A nanobody against MftB, mutation by mutation

A phenylalanine on a beta strand was the landmark of this site on MftB, a mycofactocin system protein from Devosia. Beside that strand, the target's helices offered a hydrophobic pocket and an acidic surface. The binder was a nanobody of 125 residues. All structures and binding effects described here were computed, not measured.

Target sequence: MTEIAPDTKFSSVDGIEVNRVPDGAMVYQNERERVHFLNPTALIVFELCGLNKTAGEIEAFIADAFGLDVAPTEAVKDCLASLLDEGLVVCAPSSAAP

Starting design: QVQLVESGGGVVQTGDSLMLSCTVSGHTSSIQAVGWFRQTPRKQREFVAAIISSSGRTIYGNSVKGRFTVSRDNAKNMVYLRMNSLKPEDTAVYFCAVNEDEFGVISHESSFDYWGQGTQVTVSS

Backbone model:
Amino acid sequence: MTEIAPDTKFSSVDGIEVNRVPDGAMVYQNERERVHFLNPTALIVFELCGLNKTAGEIEAFIADAFGLDVAPTEAVKDCLASLLDEGLVVCAPSSAAP
Amino acid sequence: QVQLVESGGGVVQTGDSLMLSCTVSGHTSSIQAVGWFRQTPRKQREFVAAIISSSGRTIYGNSVKGRFTVSRDNAKNMVYLRMNSLKPEDTAVYFCAVNEDEFGVISHESSFDYWGQGTQVTVSS
């Protein structure tokens, strides 16, 4: 089980092509020759990773966008874990740049 | 609870076509996507294809794009995988799977909540 702390910061990954469609996005990883489909809520999570948001910020955004009193923390964490496993996002320290 | 049964696997030759079927039963109202994955002897499960319930949109793994077609018959709760121009590297156990999760990374195996038992496809050279 991948446990993601609320202040874990995410970043985008190079070499990913995103083609938005009405019901989500087609995402292609050129180097790995893999294709994914992100439904609308997973796409929001993915895009927030590209804006270097933390897990907590993503959870709060989702709760606010859907008018929820309680953030769907486990569902967002599961989504982030899937994105990490597929190499679509990474956890990056805020100060580290190669 | 959702139950999945694959059928249509078998032994064929390079260049042949084969159609797999997935019968989806049980509590089907929450299904957001139905996918096909395959397991080869030396690799993790590979995403093959999926159909999105809300739109009927289809997506394909790059290794099968242009050769495989996923389709559905909503009246019968069936999803099909038509496989054309089969190659030895398509040899695998093929699994049908269902996504009910609201946050769906459709192609990642952990996004799929229910799985069939699998059907063997063997392509001889």
């Amino acid at each position: 089980m991948t446990e993601i702390a609320p202040d874990t910061k995410f970043s985008s990954v190079d070499g990913i092509e995103v083609n938005r469609v009405p019901d989500g996005a087609m995402v292609y990883q050129n180097e790995r020759e893999r294709v994914h489909f992100l439904n609308p809520t997973a796409l929001i999570v993915f895009e927030l990773c590209g804006l270097n948001k933390t897990a907590g910020e993503i959870e709060a955004f989702i709760a606010d966008a859907f008018g929820l009193d309680v953030a769907p923390t486990e569902a967002v964490k599961d989504c982030l874990a899937s994105l990490l496993d597929e190499g679509l996002v990474v956890c990056a320290p805020s100060s580290a740049a190669p | 609870q959702v139950q999945l049964v694959e059928s249509g696997g078998g032994v064929v030759q390079t260049g042949d076509s084969l159609m797999l079927s997935c019968t989806v039963s049980g509590h089907t109202s929450s299904i957001q996507a139905v996918g096909w994955f395959r397991q080869t002897p030396r690799k993790q499960r590979e995403f093959v294809a999926a159909i999105i319930s809300s739109s009927g949109r289809t997506i394909y793994g790059n290794s099968v794009k242009g050769r495989f077609t996923v389709s559905r018959d909503n009246a019968k709760n069936m999803v099909y995988l038509r496989m054309n121009s089969l190659k030895p590297e398509d040899t695998a156990v093929y699994f049908c799977a269902v996504n009910e999760d609201e946050f769906g990374v459709i192609s990642h195996e952990s996004s799929f909540d229910y799985w069939g038992q699998g059907t063997q496809v063997t392509v001889s050279s």

Numbering runs sequentially along each chain, without an antibody scheme, and every mutation was in the binder. In the starting model, the binder's CDR2 loop gathered I52, R57 and I59 around that phenylalanine, target F37. In CDR3, G104 and I106 formed backbone hydrogen bonds with target N39 and F37, F103 and V105 settled among hydrophobic residues, and H108 and S110 faced the acidic helix. Each variant was built on the best design so far, called the working design.

Once I59H and V105T were in the sequence, predicted affinity was much lower. I59 had rested on target M26 and F37, and V105 on target L38, S82 and L83. Both mutations brought polarity to largely hydrophobic contacts, a plausible cost, but the variant could not be placed reliably and neither could be blamed alone.

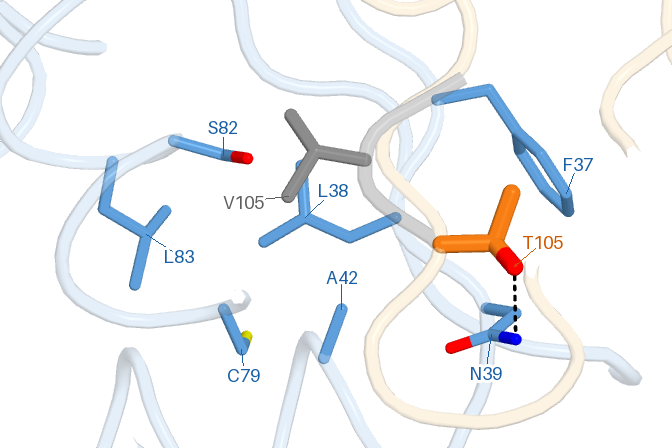
V105T near target L38, S82 and L83, with the old side chain gray, the new one orange and target residues blue. Throughout, dashed lines are the polar contacts of just the one model drawn; the text goes by what most predictions agree on, which may be fewer bonds.

I106L with H108Y rendered the binder far less sticky in the prediction, and no dependable binding arrangement emerged. I106 had lain along target F37, and H108 against target S82, D85 and E86. Leucine lacks the beta branching that favors an extended backbone, and tyrosine is bulkier than histidine, so either might have spoiled the fit.

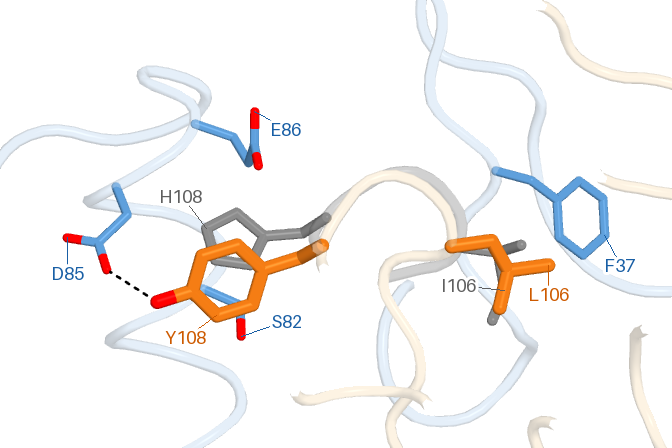
I106L and H108Y with target F37, S82, D85 and E86.

Against the working design, the I52R and H108R variant lost heavily on predicted affinity. Long, charged side chains replaced the isoleucine on target F37 and the histidine on the acidic helix. Arginine might seem suited to that helix, but without a trustworthy model of the complex, the cause remained unclear.

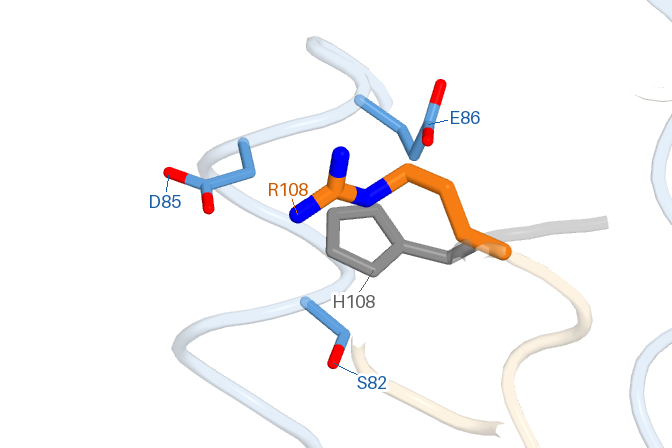
H108R near target S82, D85 and E86, with the variant laid onto the earlier design's pose.

Relative to the working design, S110R greatly strengthened the predicted association. Serine had offered only a hydrogen bond to target S82. Arginine kept it, lay against target D78 and A81, and formed a salt bridge with target D85. Its reach and positive charge apparently suited the acidic helix, and S110R was carried forward.

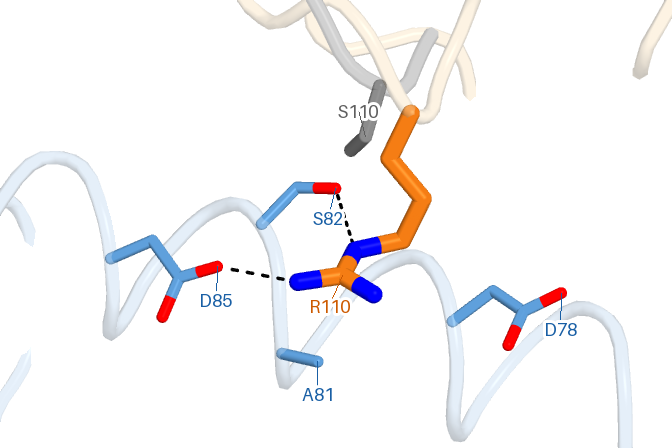
S110R with target D78, A81, S82 and D85.

Computed affinity after T58Y and R110T stood far below that of the working design. Threonine at 110 retained the bond to target S82 but gave up the salt bridge and the packing along the helix. In CDR2, T58 had only grazed target M26, and tyrosine found no lasting partner. Losing the arginine was the likelier cause.

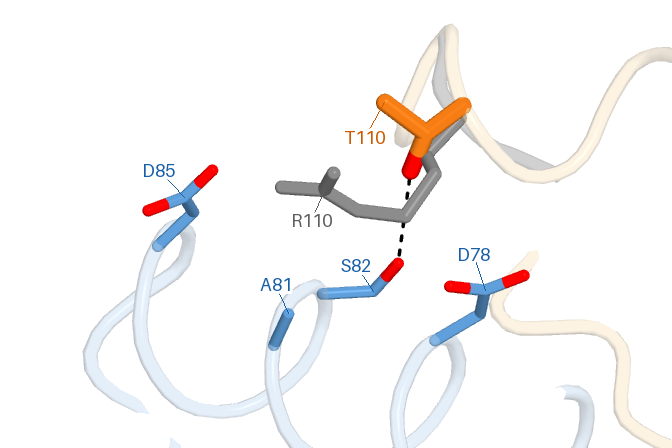
R110T with target D78, A81, S82 and D85.

With I59K in the sequence, expected affinity was much lower. Isoleucine had covered target M26, V35, H36 and F37, whereas the lysine variant had no reliable placement. Burying a charge on this mostly nonpolar strand surface was probably costly.

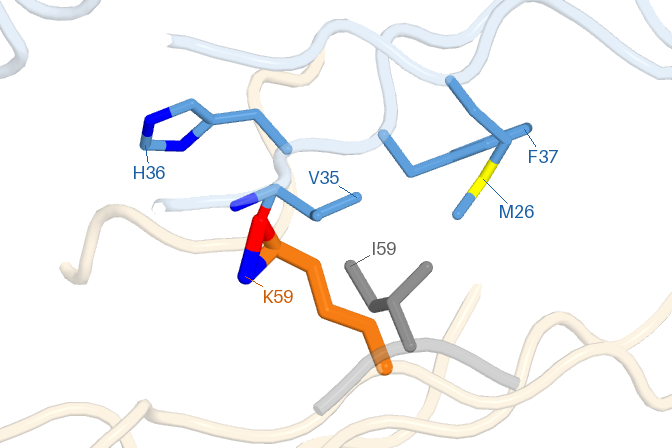
I59K with target M26, V35, H36 and F37.

I106E made the modelled binder far less sticky and left its position on the target uncertain. Isoleucine had combined backbone pairing with side-chain packing on target F37. Glutamate could in principle pair the same way, but its carboxylate was likely a poor partner for the aromatic ring.

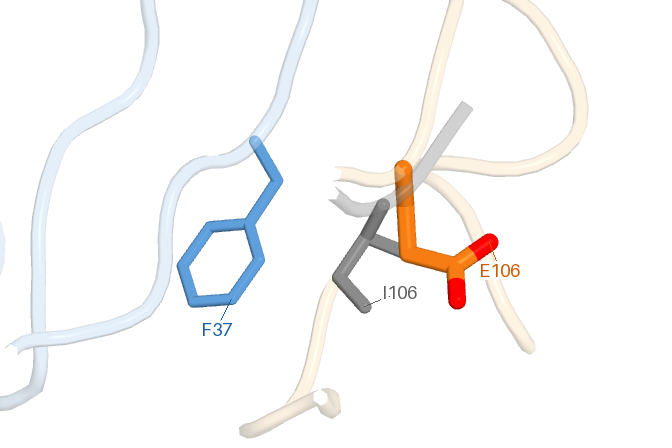
I106E beside target F37.

The I52K and S107T variant beat the working design on predicted affinity. Lysine preserved the contact with target F37, reached target D23 and donated a hydrogen bond to target N39. Threonine, like serine, touched and hydrogen-bonded to target H36. Nearby, binder N99 gained a bond to target N39, and binder E102 a backbone pairing with target T41. This richer polar network may explain the gain, though neither mutation was tested alone. Both joined S110R in the working design.

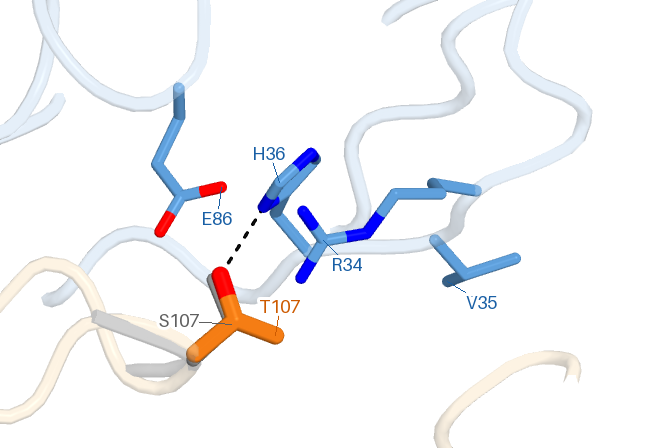
S107T with target R34, V35, H36 and E86.

T58N with I106G sharply weakened the computed association. Glycine kept the backbone bond to target F37 but had no side chain to lay on target F37 and N39, and several neighboring hydrogen bonds disappeared. N58 made no persistent contact. Lost packing and a floppier CDR3 seemed the more likely explanation.

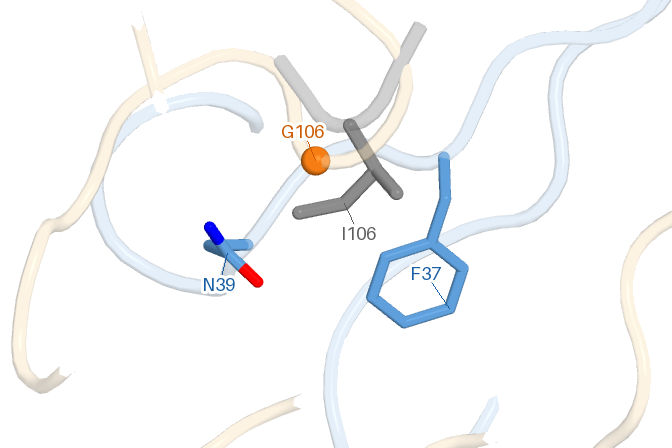
I106G with target F37 and N39.

Predicted affinity after S54N and G104N fell far below the working design's, with no credible bound arrangement. S54 in CDR2 had hydrogen-bonded to target D23, while G104 had paired with the backbone of target N39. Such a close approach may leave little room for a side chain, although S54N could also have contributed.

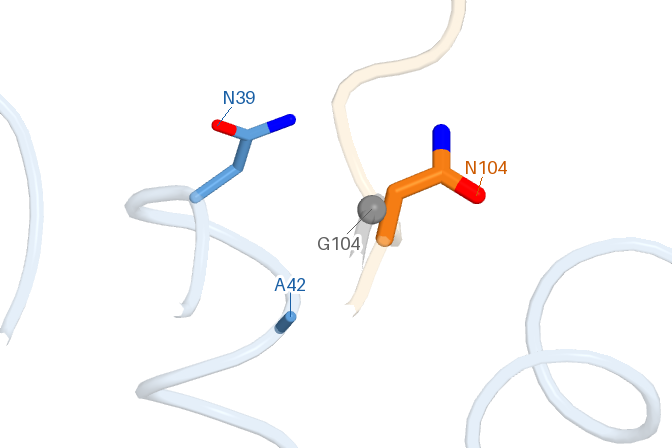
G104N with target N39 and A42.

Once G104S and F112Y were present, predicted affinity was lower. Serine maintained the pairing with target N39, but binder N99 lost its bond to that residue, and E102 its backbone bonds to target T41 and A42. CDR3 position 112 had no stable contact before or after. Even a small side chain at 104 may have displaced the loop.

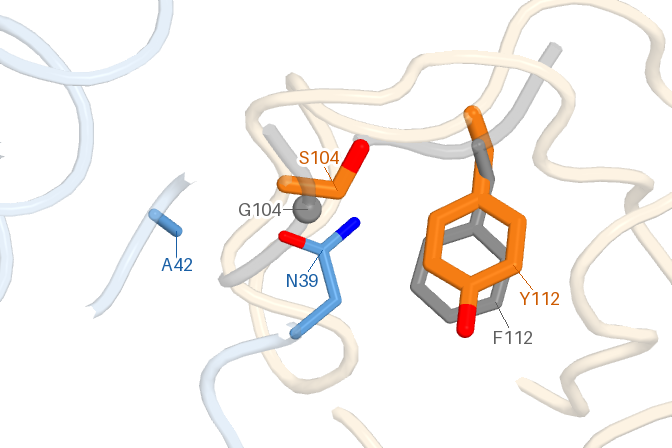
G104S and F112Y with target N39 and A42.

S55K with H108R left the binder much less sticky in the model. S55 in CDR2 had hydrogen-bonded to target D23, which lysine merely brushed. R108 formed salt bridges with target D85 and E86, while R110 gained one with target D78 but let go of target A81 and S82. The added charge pairs apparently did not make up for what was disturbed.

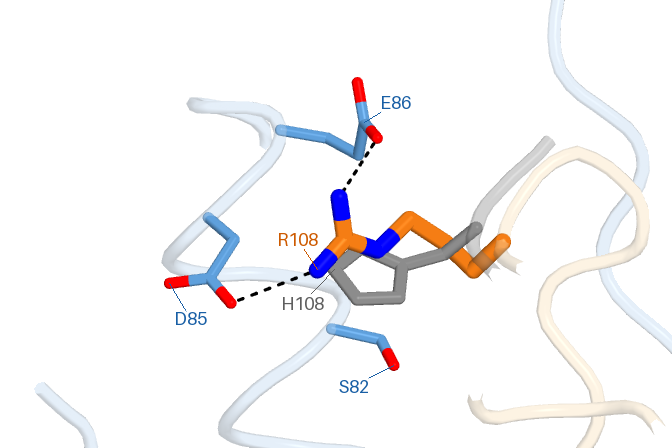
H108R with target S82, D85 and E86.

Against the working design, the G104N and R110N variant lost by a wide margin on computed affinity. No convincing complex was obtained. The mutations added bulk beside target N39 and removed the arginine that had bridged to target D85, and either could have been damaging.

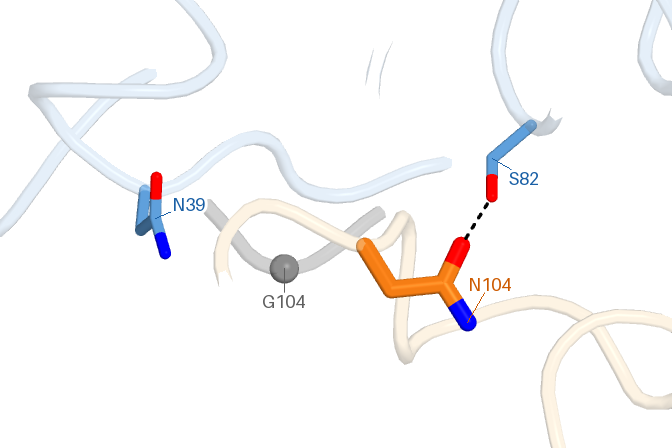
G104N with target N39 and S82.

E102Y with T107S did not appreciably alter the predicted association, and neither was kept. Tyrosine lost glutamate's contact with target P40 but preserved the backbone bonds to target T41 and A42. Serine engaged target H36 as threonine had. Position 102 seemed to work mainly through its backbone, and 107 through a small hydroxyl side chain.

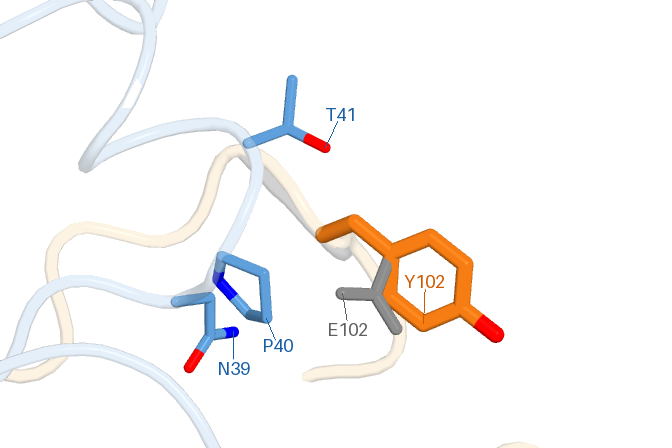
E102Y with target N39, P40 and T41.

Modelled affinity after K52Q and I59F stood far below that of the working design. Glutamine still touched target F37 but no longer engaged target D23 or N39. Phenylalanine stayed on target F37, trading target V35 for M26. Bonds from binder N99 and E102 also broke. The missing lysine, the larger ring or both could have been responsible.

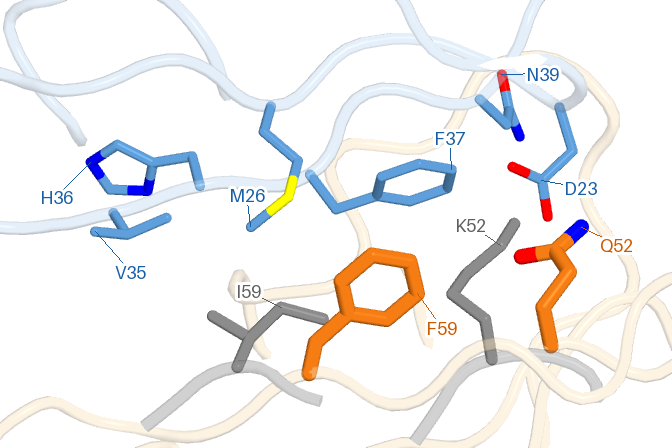
K52Q and I59F with target D23, M26, V35, F37 and N39.

With G104S alone in place, expected affinity was much lower. Glycine had paired with target N39, whereas this variant could not be positioned with confidence. The result isolated the harm of serine here and supported the inference that space was tight.

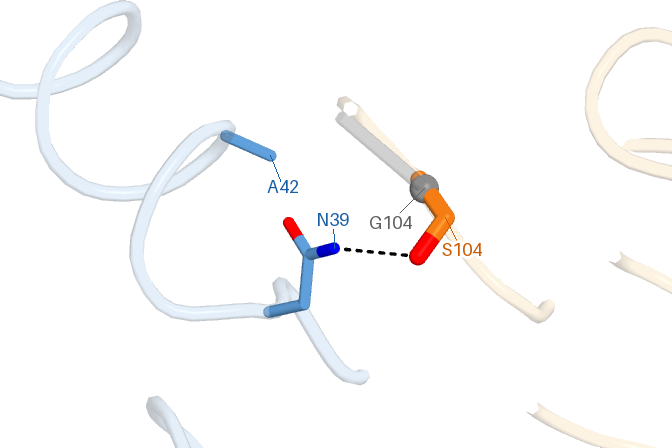
G104S with target N39 and A42.

T58Y with G104H rendered the binder far less sticky by prediction. Histidine lost the backbone pairing with target N39 and only skimmed target F37, L38, N39 and A42. Binder N99 and D101 also lost their bonds to target N39, and Y58 again found no lasting partner. Crowding at 104 was the simplest reading.

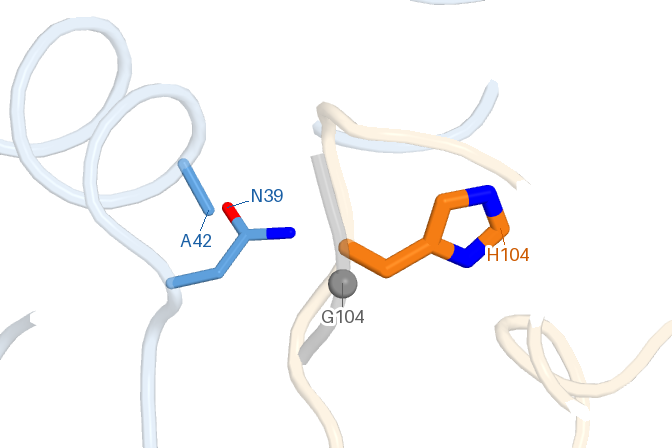
G104H with target N39 and A42.

The E102D variant roughly tied with the working design on predicted affinity and was not retained. Aspartate kept the charge, the contact with target P40 and the backbone bonds to target T41 and A42. Its added packing on target T41 brought no evident benefit.

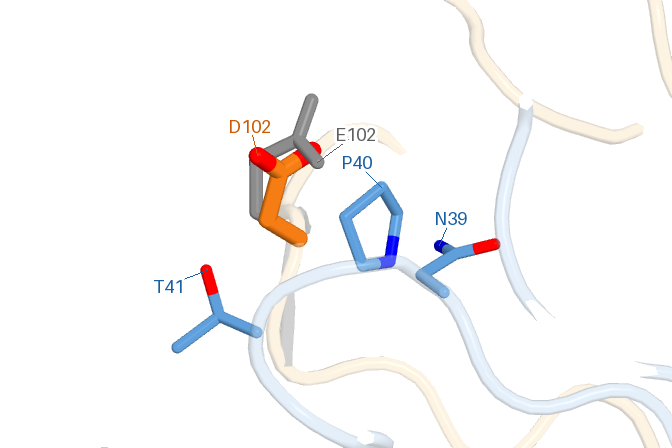
E102D with target N39, P40 and T41.

Relative to the working design, E102D with F112Y strengthened the predicted association, and both were kept. Aspartate now added hydrogen bonds to the backbone and side chain of target T41, near the start of a helix, where a carboxylate is often favorable. Since E102D alone had tied, F112Y appeared to make the difference in this setting. Yet neither residue at 112 held a contact with the target, so the contacts did not explain how it helped.

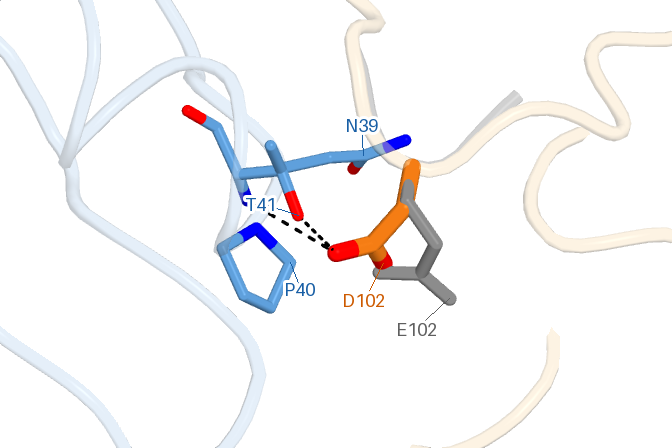
E102D beside target N39, P40 and T41.

That variant was the best overall. It carried I52K, E102D, S107T, S110R and F112Y, had a confidently modelled interface, and was predicted to bind far better than the starting design.

Final design: QVQLVESGGGVVQTGDSLMLSCTVSGHTSSIQAVGWFRQTPRKQREFVAAIKSSSGRTIYGNSVKGRFTVSRDNAKNMVYLRMNSLKPEDTAVYFCAVNEDDFGVITHERSYDYWGQGTQVTVSS

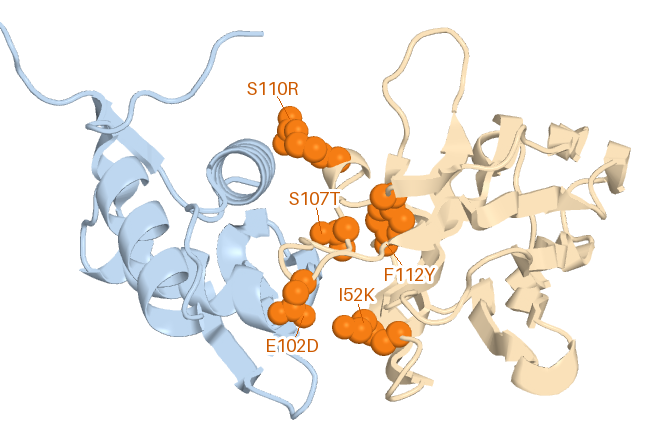
The whole final complex, with the target pale blue, the binder pale orange and side chains that differ from the start as orange spheres.

The predictions favored a binder whose CDR3 backbone ran closely along target F37 to A42. That meant glycine at 104 and isoleucine at 106, since every variant replacing either fared worse. Beside them, V105 rested on target L38 and L83, and F103, which was never varied, sat among target V45, A75, V76 and C79. In CDR2, the preferred pair around target F37 was a nonpolar isoleucine at 59 and a lysine at 52 long enough to reach target D23 and N39.

On the acidic helix, the clearest predicted gain came from arginine at 110, bridging to target D85, with histidine retained at 108. Serine or threonine at 107 served target H36, and position 102 tolerated several side chains, doing best as aspartate accompanied by Y112. The predictions argued against any side chain at 104, lysine at 59 and glutamate at 106. Less directly, because those mutations came in pairs, they also argued against shortening R110 or enlarging H108, even when enlargement offered new salt bridges.